Reshaping a minibinder against a thioester dehydrase

The surface this binder covers, on a thioester dehydrase from Gammaproteobacteria, is made of a helix, a short stretch of strand and the loops around them. The binder is a helical miniprotein of 74 residues.

Target sequence: MTAVRWTTLPIEQRRSEHGLELVCHWQIPEHLAYFRGHFTQTPIVPGVALTHWAIRTSCEHFDQAPHVASIANLKFHHVLTPHDEVTLTLQHNPEAGSTRFRYAQGERTYASGRINWR

Starting binder: MRRRGAFTGEEEAEILLLIIKSLARHAYKIAGGNPEMYKEFMGAAFEYIESLEQLSEEEKKRLAKIFVKEAEKR

A model of the two together, with the target as the first chain:
């Protein structure tokens, strides 16, 4: 089974009063491999995947070691499905040792949370 | 850093464990109390974990057991 790959375009980086902000524009891949086995034909992006991708993206772009202490304020308001276009916003505060993530399209928030690093 | 993409299987498993624990606390709430939505949510999570080529089969089995255990606490 082959993992589905995300496409990240375009990427914007900004400075803020509290650290660095990264804005990624993503389109959910058509071929996320959902082997659910027993109901619904409508594929959804799992919350585990969204959170994992936010952590990996943070480590790659903020040069953050992959040692997570906790994940806080984890919320999933709306489902994401293949072909959805979404913006991932990461707000990294090295003094606080945290990165906030938000998946959104316009004013609709799909998912959000805070990664606390060790 | 130069270690881009250099997560060990253990580091990856540790991160996923934390995600699973955080997610399991809210899994039923996320489904809105709907049993069929809950089963779909859990199934999709298992499929994602199984798709990760950087994890060994042993690590995948361990995470799956923990996920079930954590979800059953709710």

The structures and effects described here are all model predictions, with no experimental test behind them. Every edit is on the binder, and each mutant is built from and compared with the reference, meaning the best design so far.

1. This mutant has proline in place of Glu11, valine in place of Ile30 and methionine in place of Tyr48. Glu11 rests on target Pro66 and Ile30 on target Phe76, while Tyr48 lies against target Val48 and Ala49 and hydrogen-bonds to His52 and Trp53. Given these edits, the model expects greatly diminished binding. No reliable complex emerges. Methionine cannot replace the tyrosine's hydroxyl, and proline may distort the first helix, so either could be responsible.

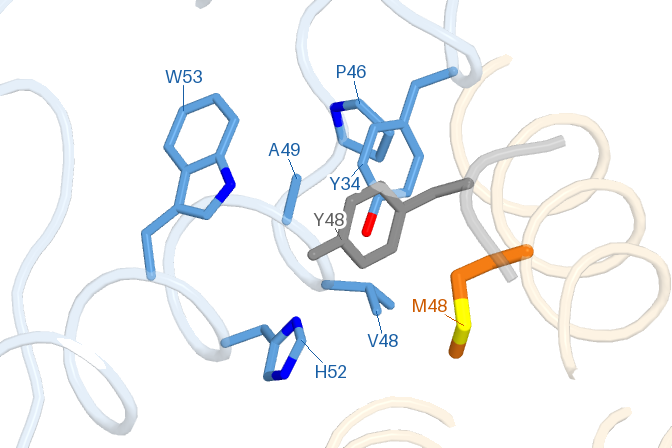
Methionine in place of Tyr48 near target His52 and Trp53, with the old side chain gray, the new one orange and target residues blue. Here and below, any dashes link polar atoms that lie close in one sampled model; a bond that most other predictions lack is treated as absent in the text.

2. Next come asparagine in place of Phe7, which touches target Arg56, Cys59 and Pro66, and tyrosine in place of Ile19, which nestles among target Val48, Thr51, His52, Ile55 and Ile71. Predicted binding goes down sharply. The binder cannot be placed with confidence; plausibly tyrosine overfills the isoleucine's niche, or asparagine gives up useful nonpolar surface.

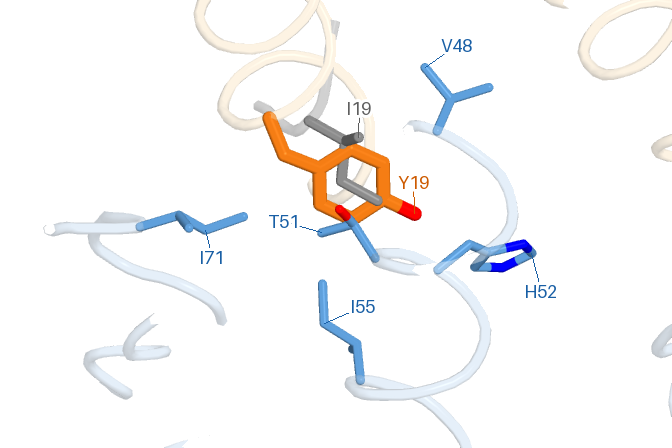
Tyrosine in place of Ile19, with target Val48, Thr51, His52, Ile55 and Ile71.

3. Serine in place of Glu12 is paired with asparagine in place of Leu18. Glu12 hydrogen-bonds to target His52 and forms a salt bridge with Arg56; Leu18 leans on target Val68. Of the two designs, the better predicted binder is the reference. Asn18 finds a hydrogen bond to the Val68 backbone, but Ser12 holds nothing steadily, probably being too short, and lacks the charge to pair with arginine.

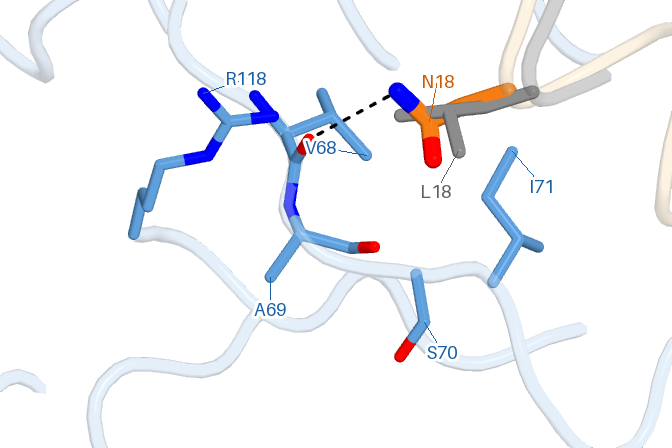
Asparagine in place of Leu18, beside target Val68, Ser70 and Ile71.

4. Here we have tryptophan in place of Phe7, serine in place of Leu16 and histidine in place of Lys39. Phe7 covers the patch around target Pro66, Leu16 meets target His52, and Lys39 grazes target His38. In summary, the prediction is a large setback. With no dependable pose, excess bulk at position 7 and lost packing at 16 are only candidate explanations.

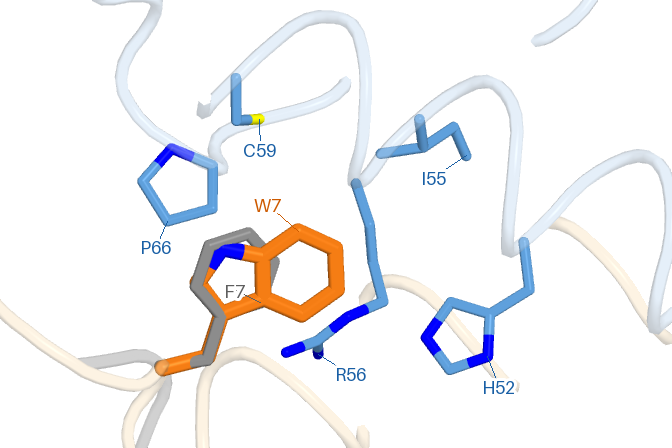
Tryptophan in place of Phe7, near target Arg56, Cys59 and Pro66.

5. The edits are leucine in place of Ile30, alanine in place of Leu52 and isoleucine in place of Gln54. Ile30 contacts target Phe76; in the loop after the second helix, Leu52 sits against target His52, and Gln54 brushes target His52 and Arg56. Given these edits, the model expects diminished binding. Leu30 still reaches Phe76, but neither new loop residue engages the target, which suggests the shortened side chain at 52 as a cause.

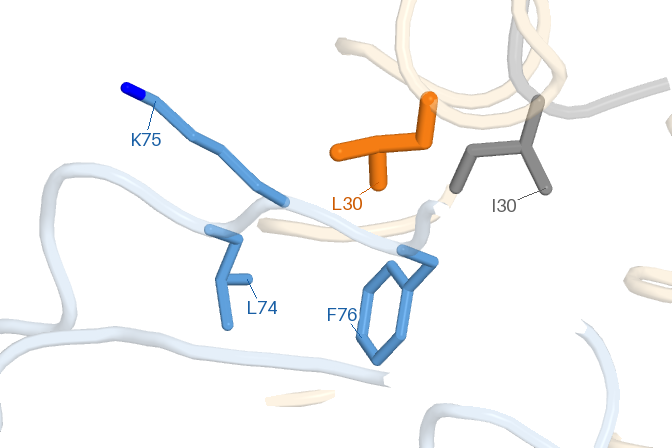
Leucine in place of Ile30, with target Leu74, Lys75 and Phe76.

6. This mutant carries isoleucine in place of Phe7 and glycine in place of Ala44. Phe7 lies on target Arg56, Cys59 and Pro66, and Ala44, in the second helix, on target Ile44 and Pro46. Modelled binding goes up, and the mutant becomes the reference. Ile7 keeps only Pro66, Gly44 skims target His38 and Pro46, and binder Phe41 now meets target Phe76. Smaller side chains may let the binder settle differently, though neither edit is tested alone.

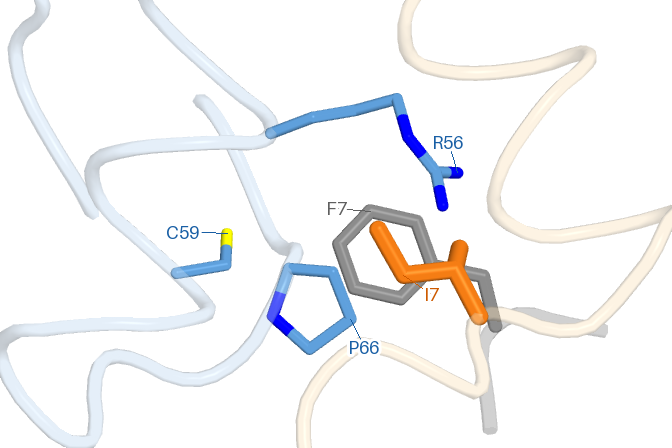
Isoleucine in place of Phe7, near target Arg56, Cys59 and Pro66.

7. Now take leucine in place of Phe41 and lysine in place of Glu53. Phe41 touches target Phe76 and Val79 and shares a backbone hydrogen bond with target Gly47; Glu53 just reaches target Thr2. Of mutant and reference, neither is predicted to bind better, so the reference stays. Leu41 retains only Phe76, and Lys53 grazes target Met1. An aromatic ring at 41 appears dispensable.

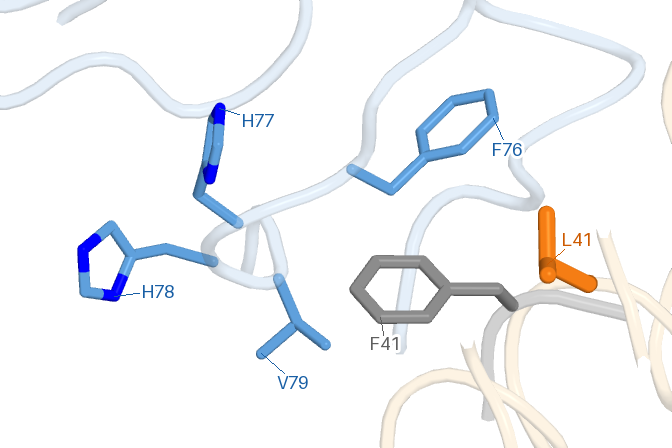
Leucine in place of Phe41, beside target Phe76 and Val79.

8. Valine in place of Glu14 comes with arginine in place of Ser51. Glu14 is in marginal contact with target Arg118, and Ser51 rests against target Tyr34. The computed result is a setback. Val14 has no lasting partner, and Arg51 trades Tyr34 for a hydrogen bond to the backbone of target His31. Losing either a snug small residue or an acid near Arg118 could outweigh that bond.

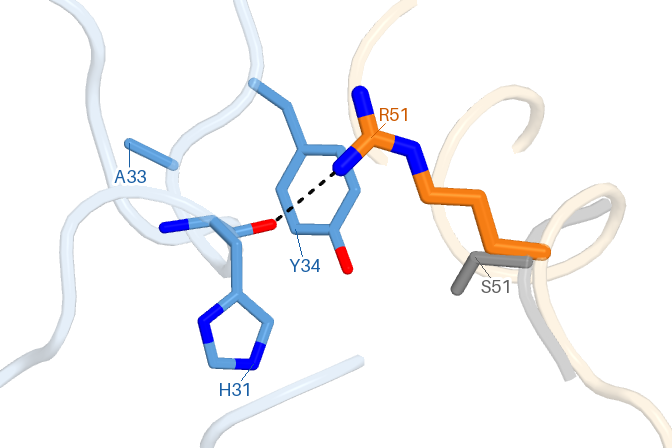
Arginine in place of Ser51, with target His31, Ala33 and Tyr34.

9. The second helix receives proline in place of Gly44 and tyrosine in place of Glu47. Gly44 lightly touches target His38 and Pro46, and Glu47 lies on target Tyr34. Given this pair, the model expects essentially unaltered binding, and the reference stands. Pro44 meets Pro46 and Tyr47 covers target Gly37 and His38, but binder Leu23, Ile30 and Glu40 lose target Leu74, Phe76 and Ile44, respectively. Gains and losses may cancel.

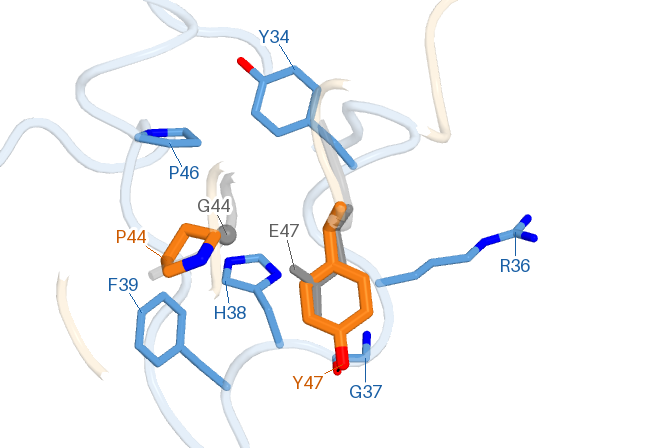
Tyrosine in place of Glu47 and proline in place of Gly44, near target Gly37, His38 and Pro46.

10. This mutant has isoleucine in place of Leu23, leucine in place of Ile30 and alanine in place of Glu47. On the target, Leu23 touches Gly47, Val48, Leu74 and Phe76, Ile30 touches Lys75 and Phe76, and Glu47 touches Tyr34. Predicted binding stays about level, so nothing is kept. The new residues preserve those contacts except Leu74 and Lys75, while binder Glu40 and Phe41 slip off target Ile44 and Phe76. The patch seems tolerant of similar hydrophobic shapes.

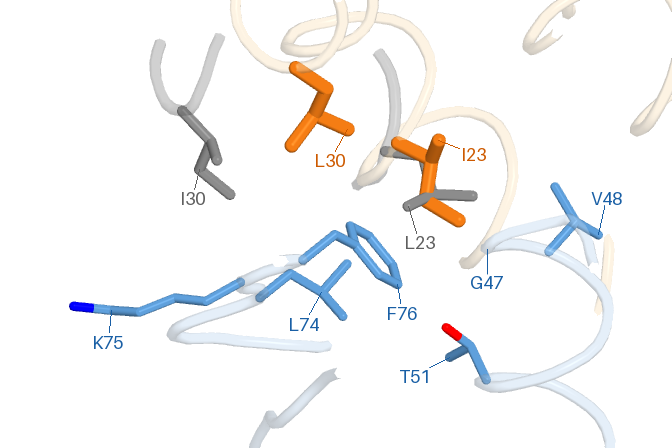
Isoleucine in place of Leu23 and leucine in place of Ile30, with target Val48, Leu74 and Phe76.

11. Next are glycine in place of Ile15, leucine in place of Phe41 and isoleucine in place of Glu53. Ile15 sits against target Ile55 and Pro66, Phe41 against target Phe76 and Val79, and Glu53 faintly against target Thr2. The better predicted binder is the reference, by a wide margin. The mutant has no trustworthy pose. Since Leu41 is tolerated in mutant 7, suspicion falls on glycine, which removes hydrophobic packing and tends to loosen helices.

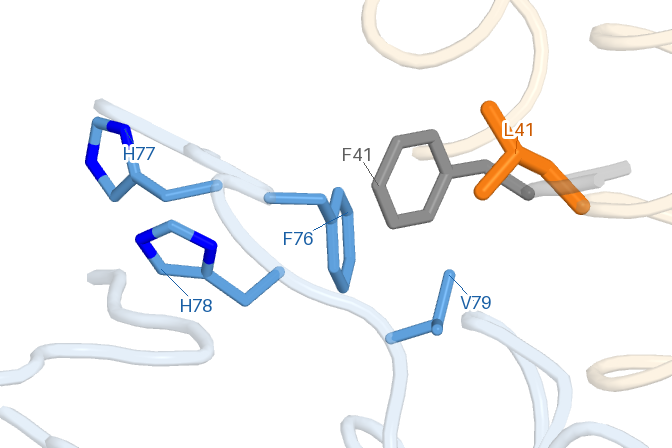
Leucine in place of Phe41 near target Phe76 and Val79, with the mutant laid onto the reference's pose.

12. Here the edits are valine in place of Leu18, leucine in place of Phe41 and methionine in place of Gln54. Leu18 contacts target Val68, Phe41 contacts target Gly47, Phe76 and Val79, and Gln54 brushes target Arg56. In summary, this is a predicted improvement, and all three carry forward. Val18 spans target Val68, Ser70 and Ile71, Leu41 keeps Phe76, and Met54 has no stable partner; binder Glu12 stops packing against target His52. Valine's fit along the strand is a plausible but unisolated cause.

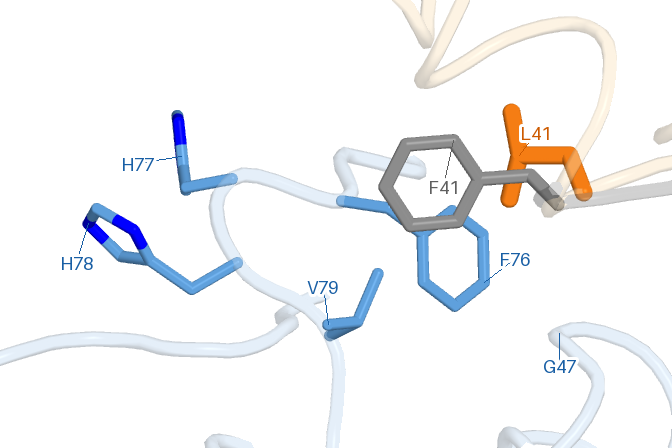
Leucine in place of Phe41, with target Gly47, Phe76 and Val79.

13. Tryptophan in place of Glu40 accompanies aspartate in place of Met54. Glu40 lies on target Ile44 and Val79, while Met54 is unengaged. Given these edits, the model expects much the same binding, and neither is adopted. Trp40 covers the same residues, Asp54 forms a salt bridge with target Arg56, and binder Glu12 regains its packing. Perhaps offsetting this, binder Ile7 and Ile15 lose target Cys59 and Pro66, respectively.

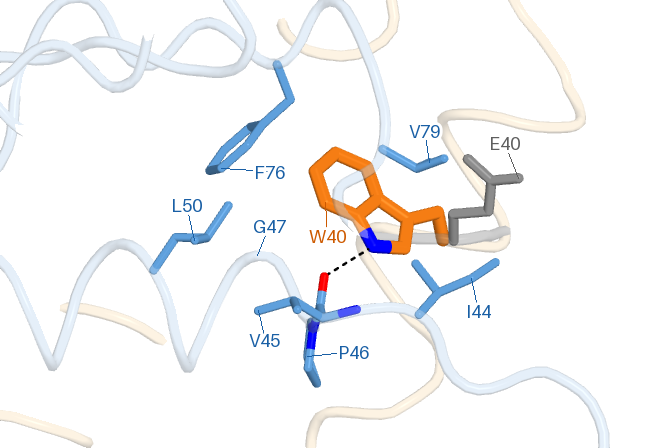
Tryptophan in place of Glu40, near target Ile44, Pro46 and Val79.

14. This mutant puts tyrosine in place of Gly44, which skims target Phe39 and Pro46, and serine in place of Leu52, which rests on target His52. Computed binding goes down. Tyr44 presses against target Phe39, Ile44 and Pro46, but Ser52 disengages, and binder Ile7, Ile15 and Leu41 lose target Cys59, Pro66 and Phe76, respectively. The large ring may shift the binder, although the missing leucine could also matter.

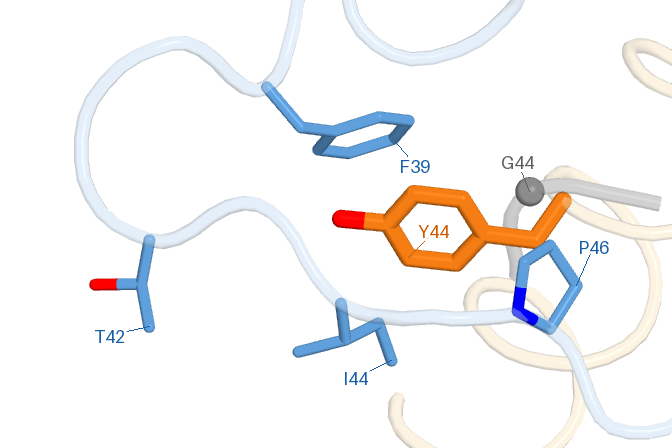
Tyrosine in place of Gly44, with target Phe39, Ile44 and Pro46.

15. Now consider phenylalanine in place of Tyr48 and isoleucine in place of Leu52. Both original residues touch target His52; Tyr48 also hydrogen-bonds to it and Trp53, amid target Val4, Tyr34, Val48 and Ala49. Of the two designs, the reference is predicted to bind far better. Phe48 still contacts target Pro46, Val48, Ala49 and His52 but makes no hydrogen bonds. Ile52 comes away, and binder Leu23 loses target Val48, Leu74 and Phe76. The missing hydroxyl is the likeliest cause, though not separately tested.

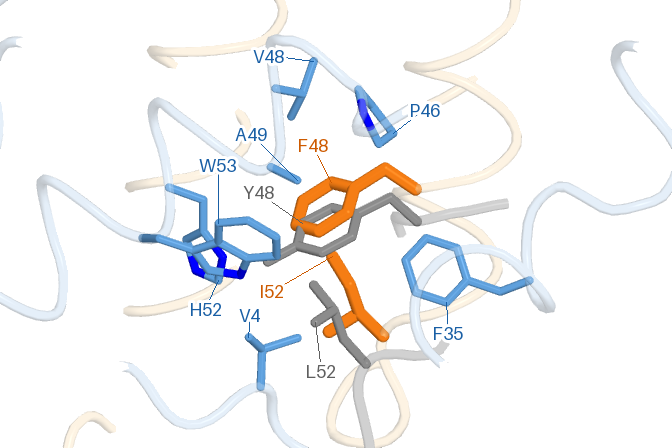
Phenylalanine in place of Tyr48 and isoleucine in place of Leu52, near target His52 and Trp53.

16. The first helix takes leucine in place of Ile20, which has no regular target contact, and threonine in place of Ser22, which touches target Ile71. The modelled verdict is an improvement, making this the reference. Leu20 only grazes target Val48, and Thr22 target Ile71 and Leu74, while binder Ile15, Leu23 and Leu52 lose target Pro66, Leu74 and His52, respectively. The contacts do not explain the gain.

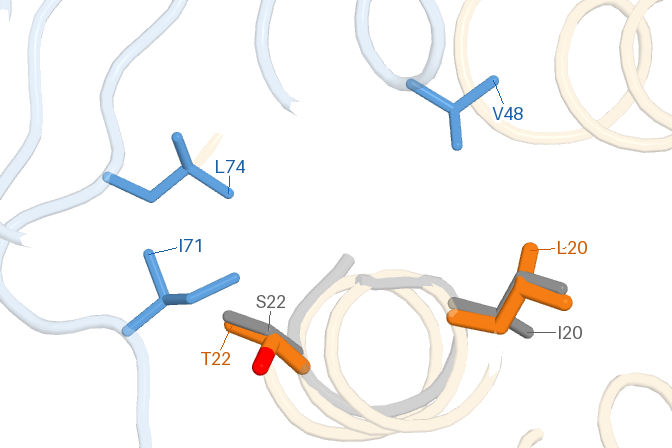
Threonine in place of Ser22 and leucine in place of Ile20, with target Val48, Ile71 and Leu74.

17. This mutant combines alanine in place of Glu12, glutamine in place of Arg25 and leucine in place of Ile30. Glu12 bonds with target His52 and Arg56, Arg25 has no steady partner, and Ile30 touches target Leu74 and Phe76, with a backbone hydrogen bond to the latter. Given these edits, the model expects much weaker binding. Ala12 makes no lasting contact, and Leu30 exchanges Phe76 for target Lys75, although binder Ile15 and Leu23 recover Pro66 and Leu74. Leu30 is tolerated in mutant 10, so the lost glutamate is the stronger suspect.

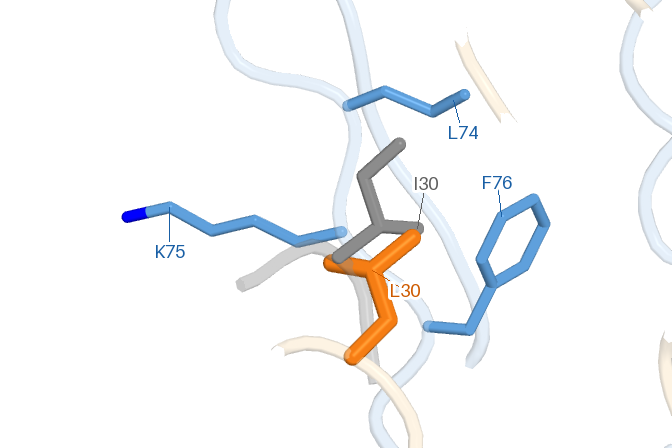
Leucine in place of Ile30, beside target Leu74, Lys75 and Phe76.

18. Aspartate in place of Glu47 is joined by leucine in place of Glu53. Glu47 now lies against target His38 and hydrogen-bonds to it; Glu53 has no firm contact. Predicted binding goes down. Neither new residue holds the target, binder Val18 and Ser51 lose target Ser70 and Ala33, and binder Ile49 gains target Val48. Because alanine and tyrosine are tolerated at 47 earlier, shorter reach is an incomplete explanation; aspartate's poor helix propensity or Leu53 may contribute.

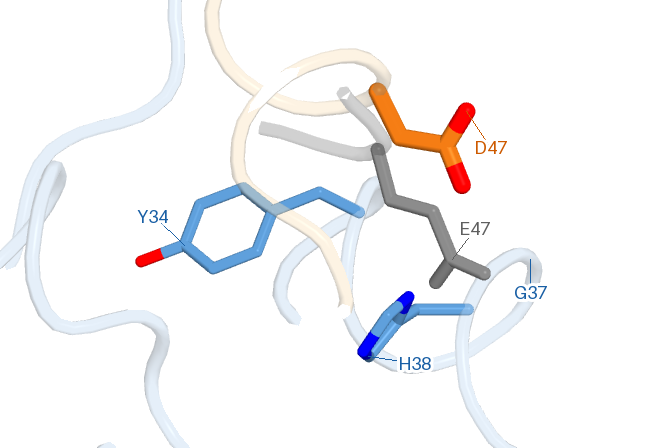
Aspartate in place of Glu47, near target Tyr34, Gly37 and His38.

The best design overall is mutant 16, which has a confidently modelled interface and is predicted to bind far better than the start. It carries Ile7 and Gly44 from mutant 6, Val18, Leu41 and Met54 from mutant 12, and its own Leu20 and Thr22.

Final binder: MRRRGAITGEEEAEILLVILKTLARHAYKIAGGNPEMYKELMGGAFEYIESLEMLSEEEKKRLAKIFVKEAEKR

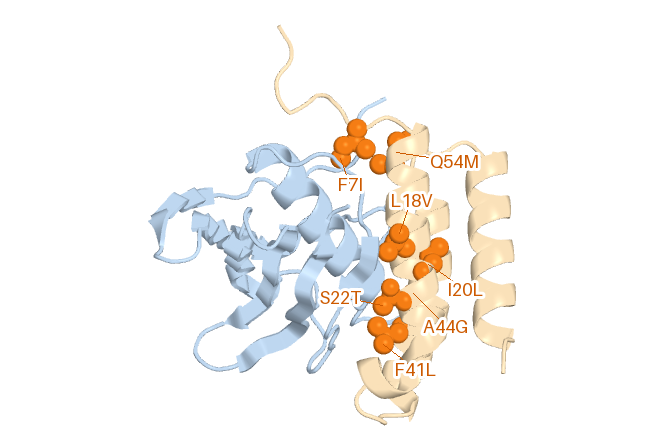
The whole final complex, with the target pale blue, the binder pale orange and side chains that differ from the start as orange spheres.

What the predictions favor is a pair of polar anchors on the target's helix, set among hydrophobic side chains. Binder position 48 wants tyrosine, to hydrogen-bond with target His52 and Trp53, and position 12 wants glutamate, to reach target His52 and Arg56. Binder Ile15, Leu16 and Ile19 supply aliphatic packing around target Val48, His52 and Ile55. Valine at 18 suits the neighboring strand, and medium-sized hydrophobic residues at 30 and 41 cover target Phe76. Isoleucine at 7 with glycine at 44 is favored, as is leucine at 20 with threonine at 22.

Since the edits all come in groups, advice on single positions is inference. The predictions argue against removing either polar anchor, stripping the hydrophobic side chains at binder positions 15 and 16, placing large aromatics at 19 or 44, replacing Leu52, or using aspartate at 47 or arginine at 51. Nor does an extra hydrogen bond or salt bridge at the rim ensure better predicted binding when contacts are lost elsewhere.